Designing a helical binder for a pentapeptide repeat protein

How can a small helical protein grip a surface where oily side chains lie among charged ones? This site, formed by loops of a pentapeptide repeat-containing protein from Amphritea, mixes isoleucine, leucine and phenylalanine with acids and bases. Covering the oily groups is usually rewarding, but burying a charge without a partner is costly.

The target: LNGAKLIEAKLIEAELNGANLIEAELNGADLIRAYCIEANLIEAKLNGAFFAGADLTRASLQYADLTKADFLDATIVGVKVHNAVIERNSSKEVTKELLRMKQEQEEQPTLF

The starting binder, 72 residues long: SKEELEERSDQAKEQAVAISNAPLSSADRRAQLEELKAGLEELHEEAEGVDPDLARHVARLIEYAQLKIEEQ

Predicted complex (target, then binder):
């Protein structure tokens, strides 16, 4: 799915574990309760994407555009988010944690 | 106002998190989720024509609430 054009796609409960979504165009996509464990979303365009209830455990989101993305109830354990563009929005608790993770990763980047 | 509608959307999200974390029976959780969904449906109608981006967002919240109801 590298570079896939999925703007405003309905991906509710989609099975995307380990998927290659590098540079995918997912602006405005509905990813409600999607399974994105270890998904590769490097440089994906995710402006306004809706991740409510999604499982993003260990997903790669480096350099992704997450502006206005919503992470209500999302699982974000182990996500890589350095150099992602993140804007605070209505999922404040998860968004705050993502910003903390981004800052930590940018100050002490992974050697891998 | 747009600001008031956005605040109600934020409050609905906080309610959704609280319902998820509360030690409720399945029946009680379903009832609270139905109430949340009904409130979101009212918010959606009010936002349509005033703030289209918010209305779209609220529609997604309604769908999320419905999926959680079906999970009970």

Every structure and binding effect here comes from computation, not measurement.

At the start, the binder's third helix makes most of the contacts, running from Arg56, beside target Glu8, to Glu71, beside target Arg33. Lys13 contributes from the first helix. Each candidate applies its swaps to the parent sequence, the best binder so far, and is compared with it.

Candidate 1. Does Lys13Glu+Leu67Phe bind more tightly or more loosely than the parent sequence? Prediction: more tightly. Binder residue 13 trades a salt bridge with target Asp70 for one with target Lys92, which binder Asp10 now also pairs with. Leu67 touched only target Arg33, whereas the broader phenylalanine lies against target Ile12, Glu13, Ile32 and Arg33. Either swap could explain the gain, and both are carried forward.

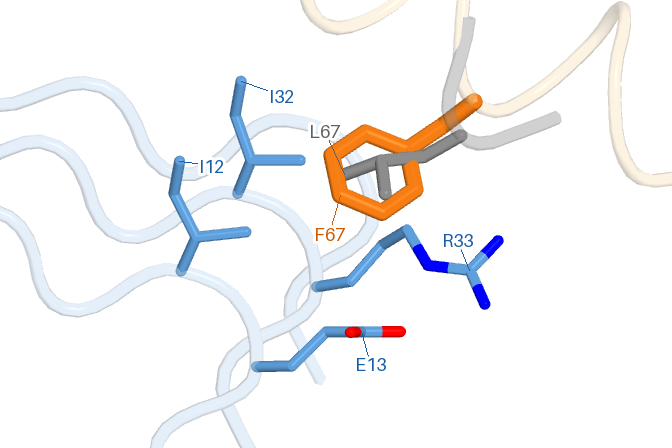
Leu67Phe beside target Ile12, Glu13, Ile32 and Arg33, with the old side chain gray, the new one orange and target residues blue. These views use one predicted model apiece and draw its polar contacts as dashes; some don't hold up in repeat predictions, and the text doesn't count them.

Candidate 2. Does Glu13Asp+Phe67Ala strengthen or weaken the complex? Prediction: it weakens it greatly. Binder Asp13 still pairs with target Lys92, but alanine only grazes the patch the ring covered. Binder His57 also loses target Asp70, and binder Leu61 loses target Phe50. The two shortenings cannot be judged separately here.

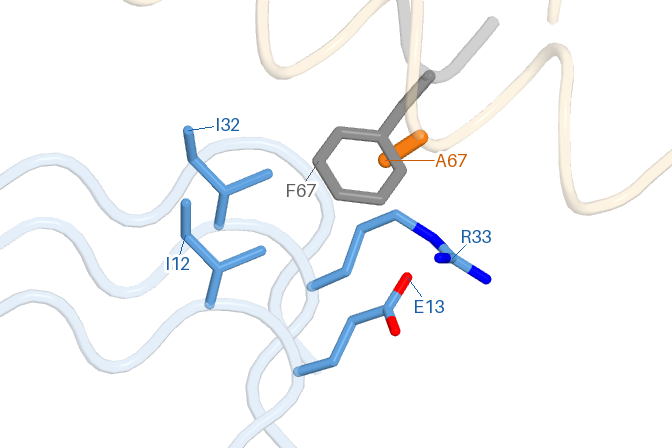
Phe67Ala beside target Ile12, Glu13, Ile32 and Arg33.

Candidate 3. Is Arg60Asn+Glu71Asp favourable or unfavourable for binding? Prediction: strongly unfavourable. In the parent sequence, Arg60 lies across target Asp30 and Phe50 and hydrogen-bonds to the backbone of target Gly28, while Glu71 pairs with target Arg33. With both shortened, no reliable bound arrangement emerges, so the new contacts are unknown.

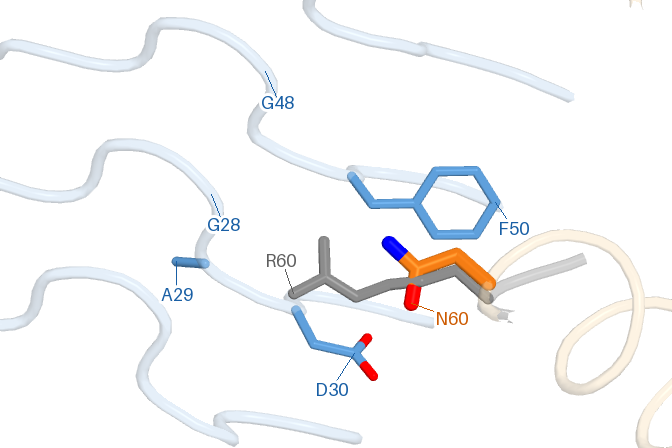
Arg60Asn with target Gly28, Asp30 and Phe50.

Candidate 4. Is binding better after Tyr64Ile? Prediction: no, far worse. The binder's tyrosine covers target Ile32, Ala52, Gly53 and Leu72 and hydrogen-bonds to target Asp73. The variant cannot be placed on the target with confidence. Isoleucine is oily too, so the site probably needs the ring's breadth, its hydroxyl, or both.

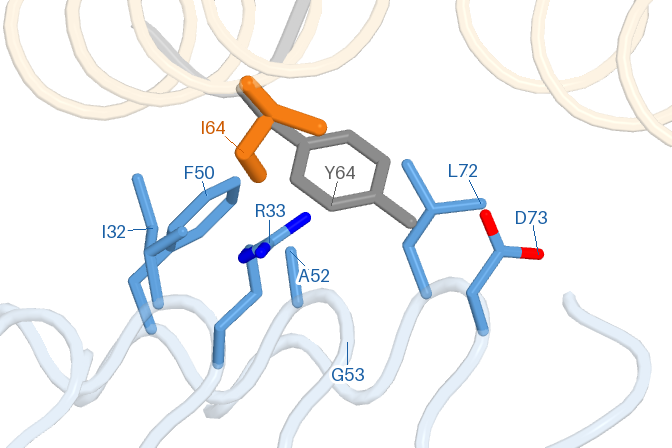
Tyr64Ile, laid onto the earlier design's pose, with target Ile32, Ala52, Gly53, Leu72 and Asp73.

Candidate 5. Does His57Phe+Arg60His make binding tighter or looser? Prediction: much looser. Binder His57 rests on target Phe50 and hydrogen-bonds to target Asp70, a bond phenylalanine cannot make. At position 60, histidine lacks arginine's reach and dependable charge. Either loss could matter, but the modelled complex is too uncertain to show which.

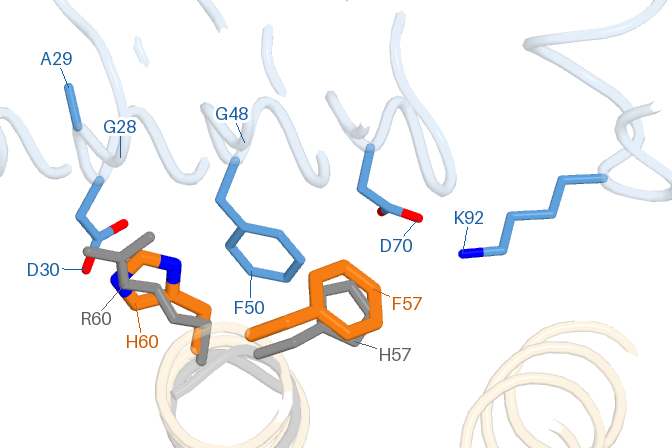
His57Phe+Arg60His with target Gly28, Asp30, Phe50 and Asp70.

Candidate 6. Is the complex stronger or weaker with Ala16Glu+Glu71Asp? Prediction: stronger. Binder Asp71 keeps the bridge to target Arg33, and binder Glu13 gains contact with target Leu72. Glu16 puts a negative charge near target Asp73, where alanine made no steady contact, so the contacts do not readily explain the gain. Both swaps join the parent sequence. Since Asp71 is tolerated here, Arg60Asn looks the likelier cause of candidate 3's setback.

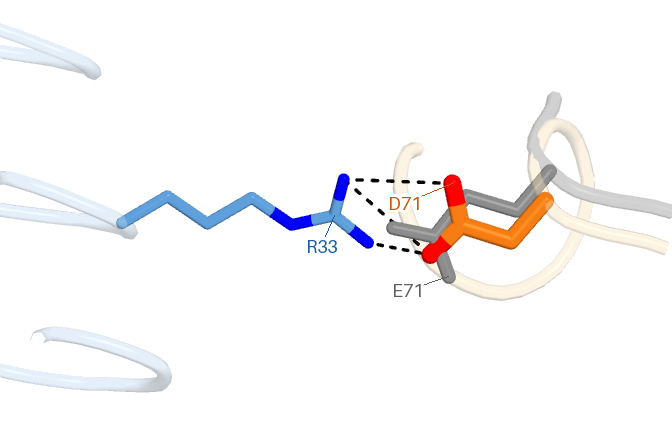
Glu71Asp beside target Arg33.

Candidate 7. Does Glu14His+Glu63Asp favour or disfavour binding? Prediction: it disfavours it. Binder residue 14 only brushes target Ser91, before and after. Asp63 remains near the like charge of target Asp30 but no longer reaches target Ile32. That lost packing may be the cost, though neither swap is tested alone.

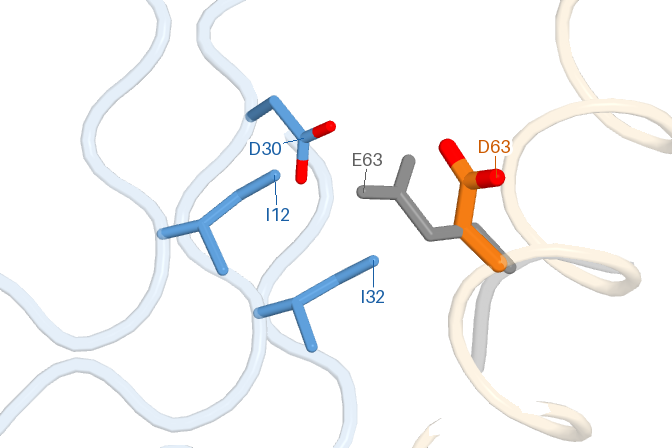
Glu63Asp near target Ile12, Asp30 and Ile32.

Candidate 8. Does Ala65Val improve binding, or not? Prediction: yes, it does. Neither side chain makes steady contact with the target, so the interface offers no explanation. Valine may help the third helix settle against the rest of the binder, but that is conjecture. The swap is carried forward.

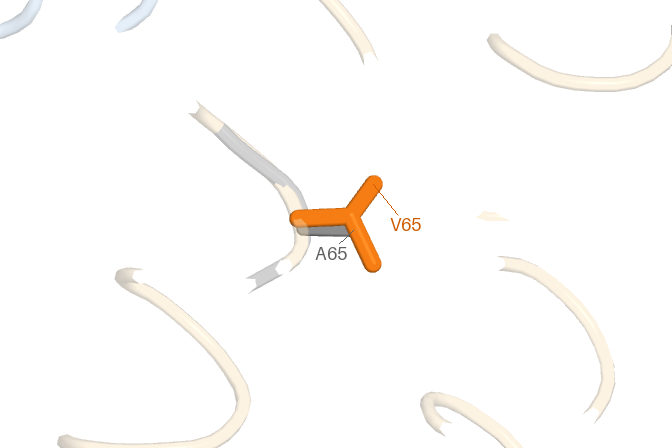
Ala65Val, with no target residue close enough to be drawn.

Candidate 9. With Glu13Asp alone, is binding tighter or looser? Prediction: far looser. The binder's aspartate keeps the bridge to target Lys92 but stops packing against it. As in candidate 2, binder His57 loses its hydrogen bond to target Asp70 and binder Leu61 leaves target Phe50. Charge alone seems insufficient: glutamate's extra carbon may let the bridge form without disturbing nearby contacts.

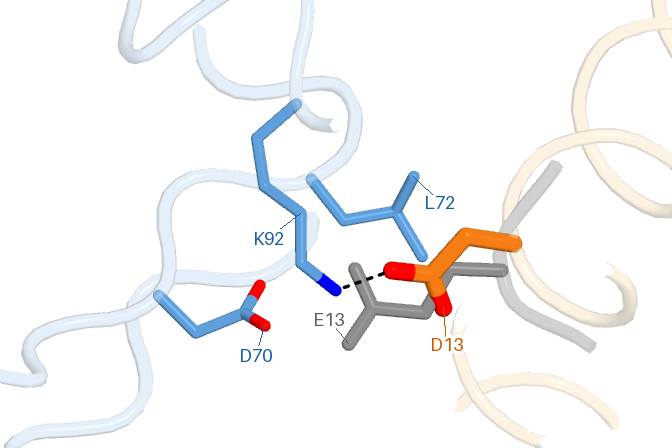
Glu13Asp with target Asp70, Leu72 and Lys92.

Candidate 10. Does His57Ala+Phe67Tyr strengthen or weaken the complex? Prediction: it weakens it. Alanine gives up histidine's contacts with target Phe50 and Asp70. Tyr67 still lies on target Ile12, Ile32 and Arg33, losing only target Glu13. The larger change in contacts points to position 57, although the pair leaves this unproven.

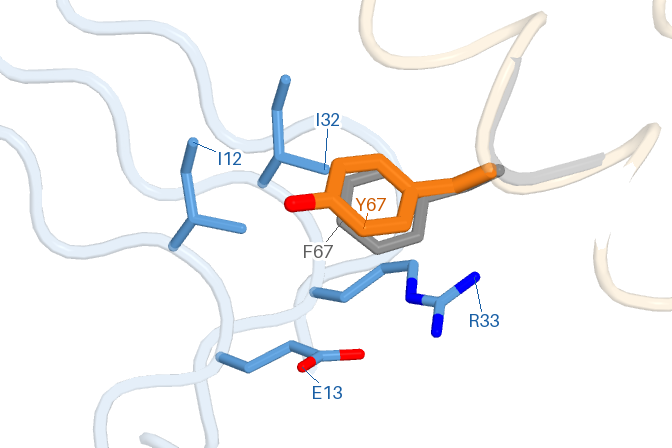
Phe67Tyr beside target Ile12, Glu13, Ile32 and Arg33.

Candidate 11. Is Glu13Gln+Glu16Leu favourable or unfavourable? Prediction: very unfavourable. Binder Gln13 hydrogen-bonds to target Asp70 and Lys92, replacing the salt bridge and packing. Leu16 only skims target Leu72, while binder Lys68 gains a bridge to target Asp73. Removing the like charges near both target aspartates looks attractive, but perhaps does not repay the lost pairing with Lys92.

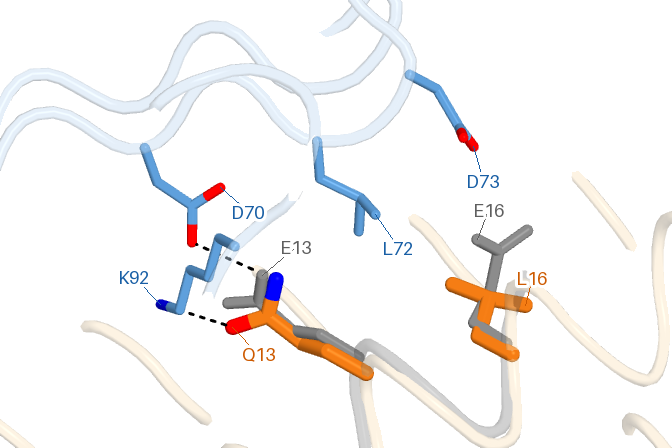
Glu13Gln+Glu16Leu with target Asp70, Leu72, Asp73 and Lys92.

Candidate 12. Is binding better after Glu13Tyr+Glu63Gln? Prediction: no, much worse. Binder Tyr13 lies against target Leu72 and Lys92 and hydrogen-bonds to target Asp70, but forms no salt bridge. Binder His57 loses Asp70, and binder Leu61 loses target Phe50. Gln63 keeps its contact with target Ile32, so position 13 is the likelier source of trouble.

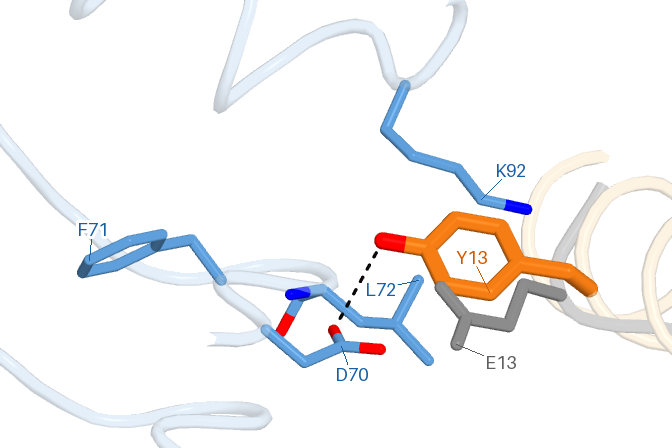
Glu13Tyr with target Asp70, Leu72 and Lys92.

Candidate 13. Does Asp10Asn+Glu16Arg bind more tightly or more loosely than the parent sequence? Prediction: more loosely. Arg16 turns a like-charge encounter with target Asp73 into a salt bridge, while Asn10 gives up the bridge to target Lys92. The exchange may look even, but it suggests that acids suit this face of the first helix.

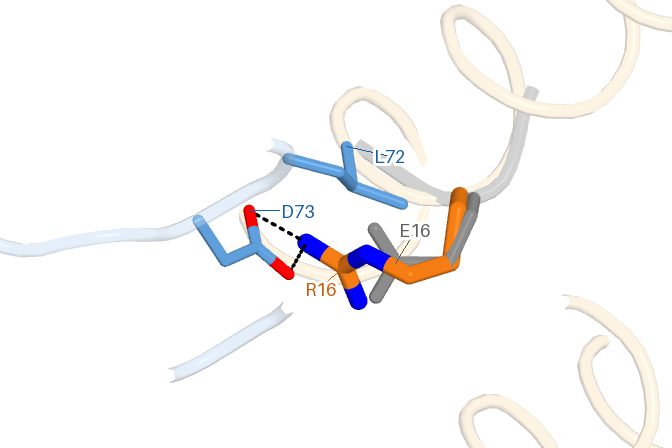
Glu16Arg near target Leu72 and Asp73.

Candidate 14. Does Val17Asn+Asp71Gln leave the complex stronger or weaker? Prediction: far weaker. Asn17 hydrogen-bonds to target Asp73, which valine scarcely reached. Neutral Gln71, however, lets go of target Arg33, and binder Phe67 loses target Ile12, Glu13 and Ile32. The bridge at position 71 may hold that end of the helix in place.

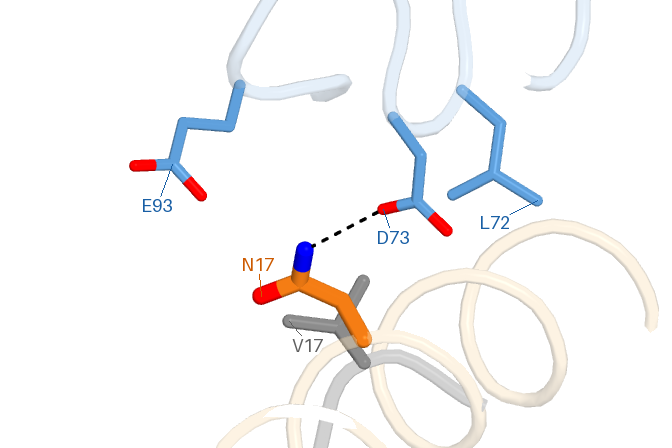
Val17Asn near target Leu72 and Asp73.

Candidate 15. Is Glu63Leu favourable or unfavourable for binding? Prediction: neither; it looks neutral. Leucine keeps the contact with target Ile32 and removes the like charge near target Asp30. Binder Arg56 gains contacts with target Glu8 and Gly28, while binder Glu13 stops packing on target Lys92. Reach may matter more than charge at position 63, which would also fit candidate 7. The parent sequence stays unchanged.

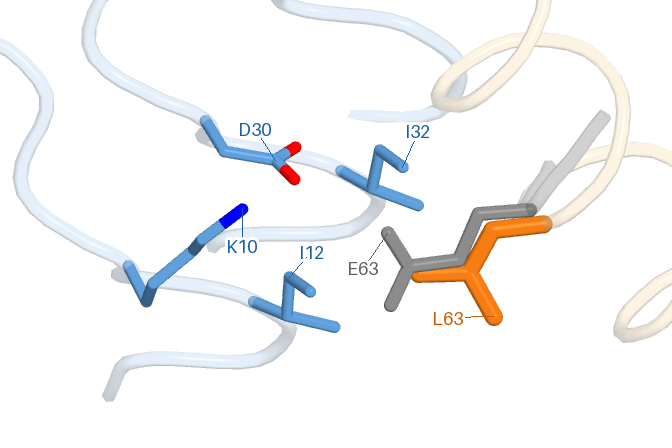
Glu63Leu near target Ile12, Asp30 and Ile32.

Candidate 16. Does Arg56Met+Asp71Val improve binding, or not? Prediction: no, it worsens it. Met56 touches target Glu8 but cannot keep arginine's salt bridge, and Val71 loses target Arg33. Binder Phe67 sheds the same contacts as in candidate 14, supporting the idea that an acid at position 71 steadies the ring.

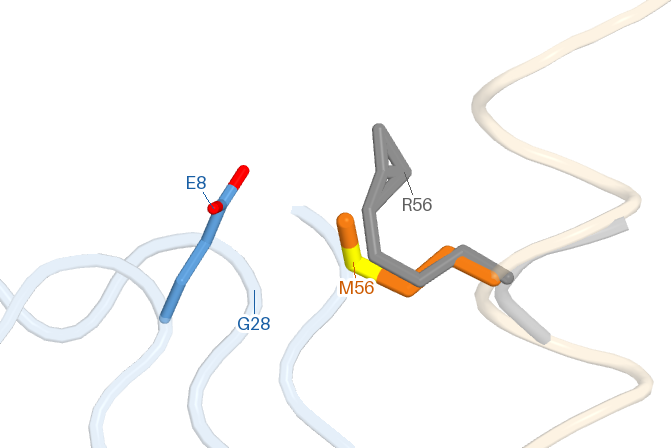
Arg56Met near target Glu8 and Gly28.

Candidate 17. Does His57Ser+Arg60His make binding tighter or looser? Prediction: much looser. Ser57 loses target Asp70 and hardly reaches target Phe50. His60 touches Phe50 and hydrogen-bonds to target Asp30, but misses the backbone of target Gly28. Binder Leu61 also leaves Phe50, so the smaller side chains seem to cover this region poorly.

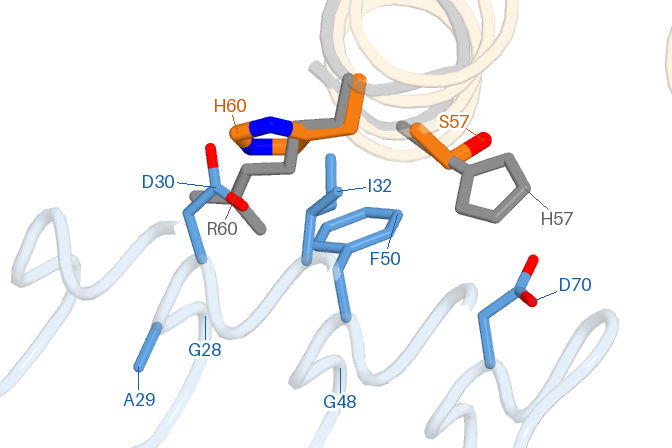
His57Ser+Arg60His with target Gly28, Asp30, Phe50 and Asp70.

The best design overall is candidate 8, which differs from the start by Lys13Glu+Ala16Glu+Ala65Val+Leu67Phe+Glu71Asp. It is predicted to bind far better than the starting binder, with a confidently modelled interface.

Its sequence: SKEELEERSDQAEEQEVAISNAPLSSADRRAQLEELKAGLEELHEEAEGVDPDLARHVARLIEYVQFKIEDQ

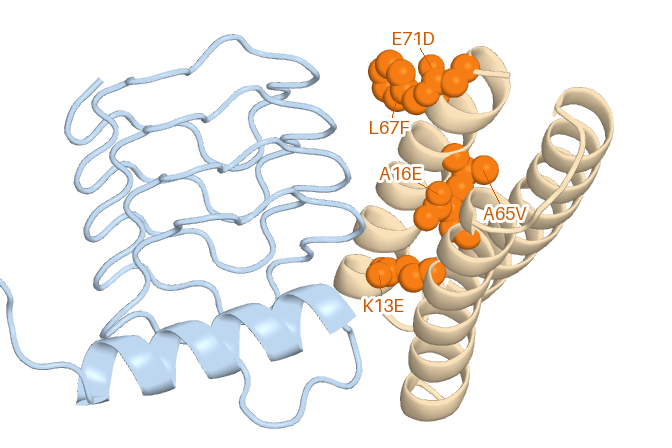
The final complex, with the target pale blue, the binder pale orange and side chains that differ from the start as orange spheres.

What does this target want? The predictions favour an aromatic centre on the binder's third helix: Tyr64 spanning target Ile32 and Leu72 while bonding to Asp73, and Phe67 over target Ile12 and Ile32. Binder His57, Arg60 and Leu61 gather around target Phe50, with the histidine bonding to target Asp70 and the arginine reaching the target backbone. Around this centre they favour matched charges: binder Asp10 and Glu13 for target Lys92, Asp71 for target Arg33, and Arg56 for target Glu8. Position 63 accepts glutamate or leucine, while Val65 and the Glu16+Asp71 pair are favoured for unclear reasons.

The clearest swaps to avoid, each tested alone, are shortening binder Glu13 and replacing Tyr64 with isoleucine. Paired swaps also argue against shrinking binder residues 57, 60 or 67, or neutralising 10, 13, 56 or 71. In these predictions, relieving a like charge or adding a hydrogen bond is no guarantee of tighter binding.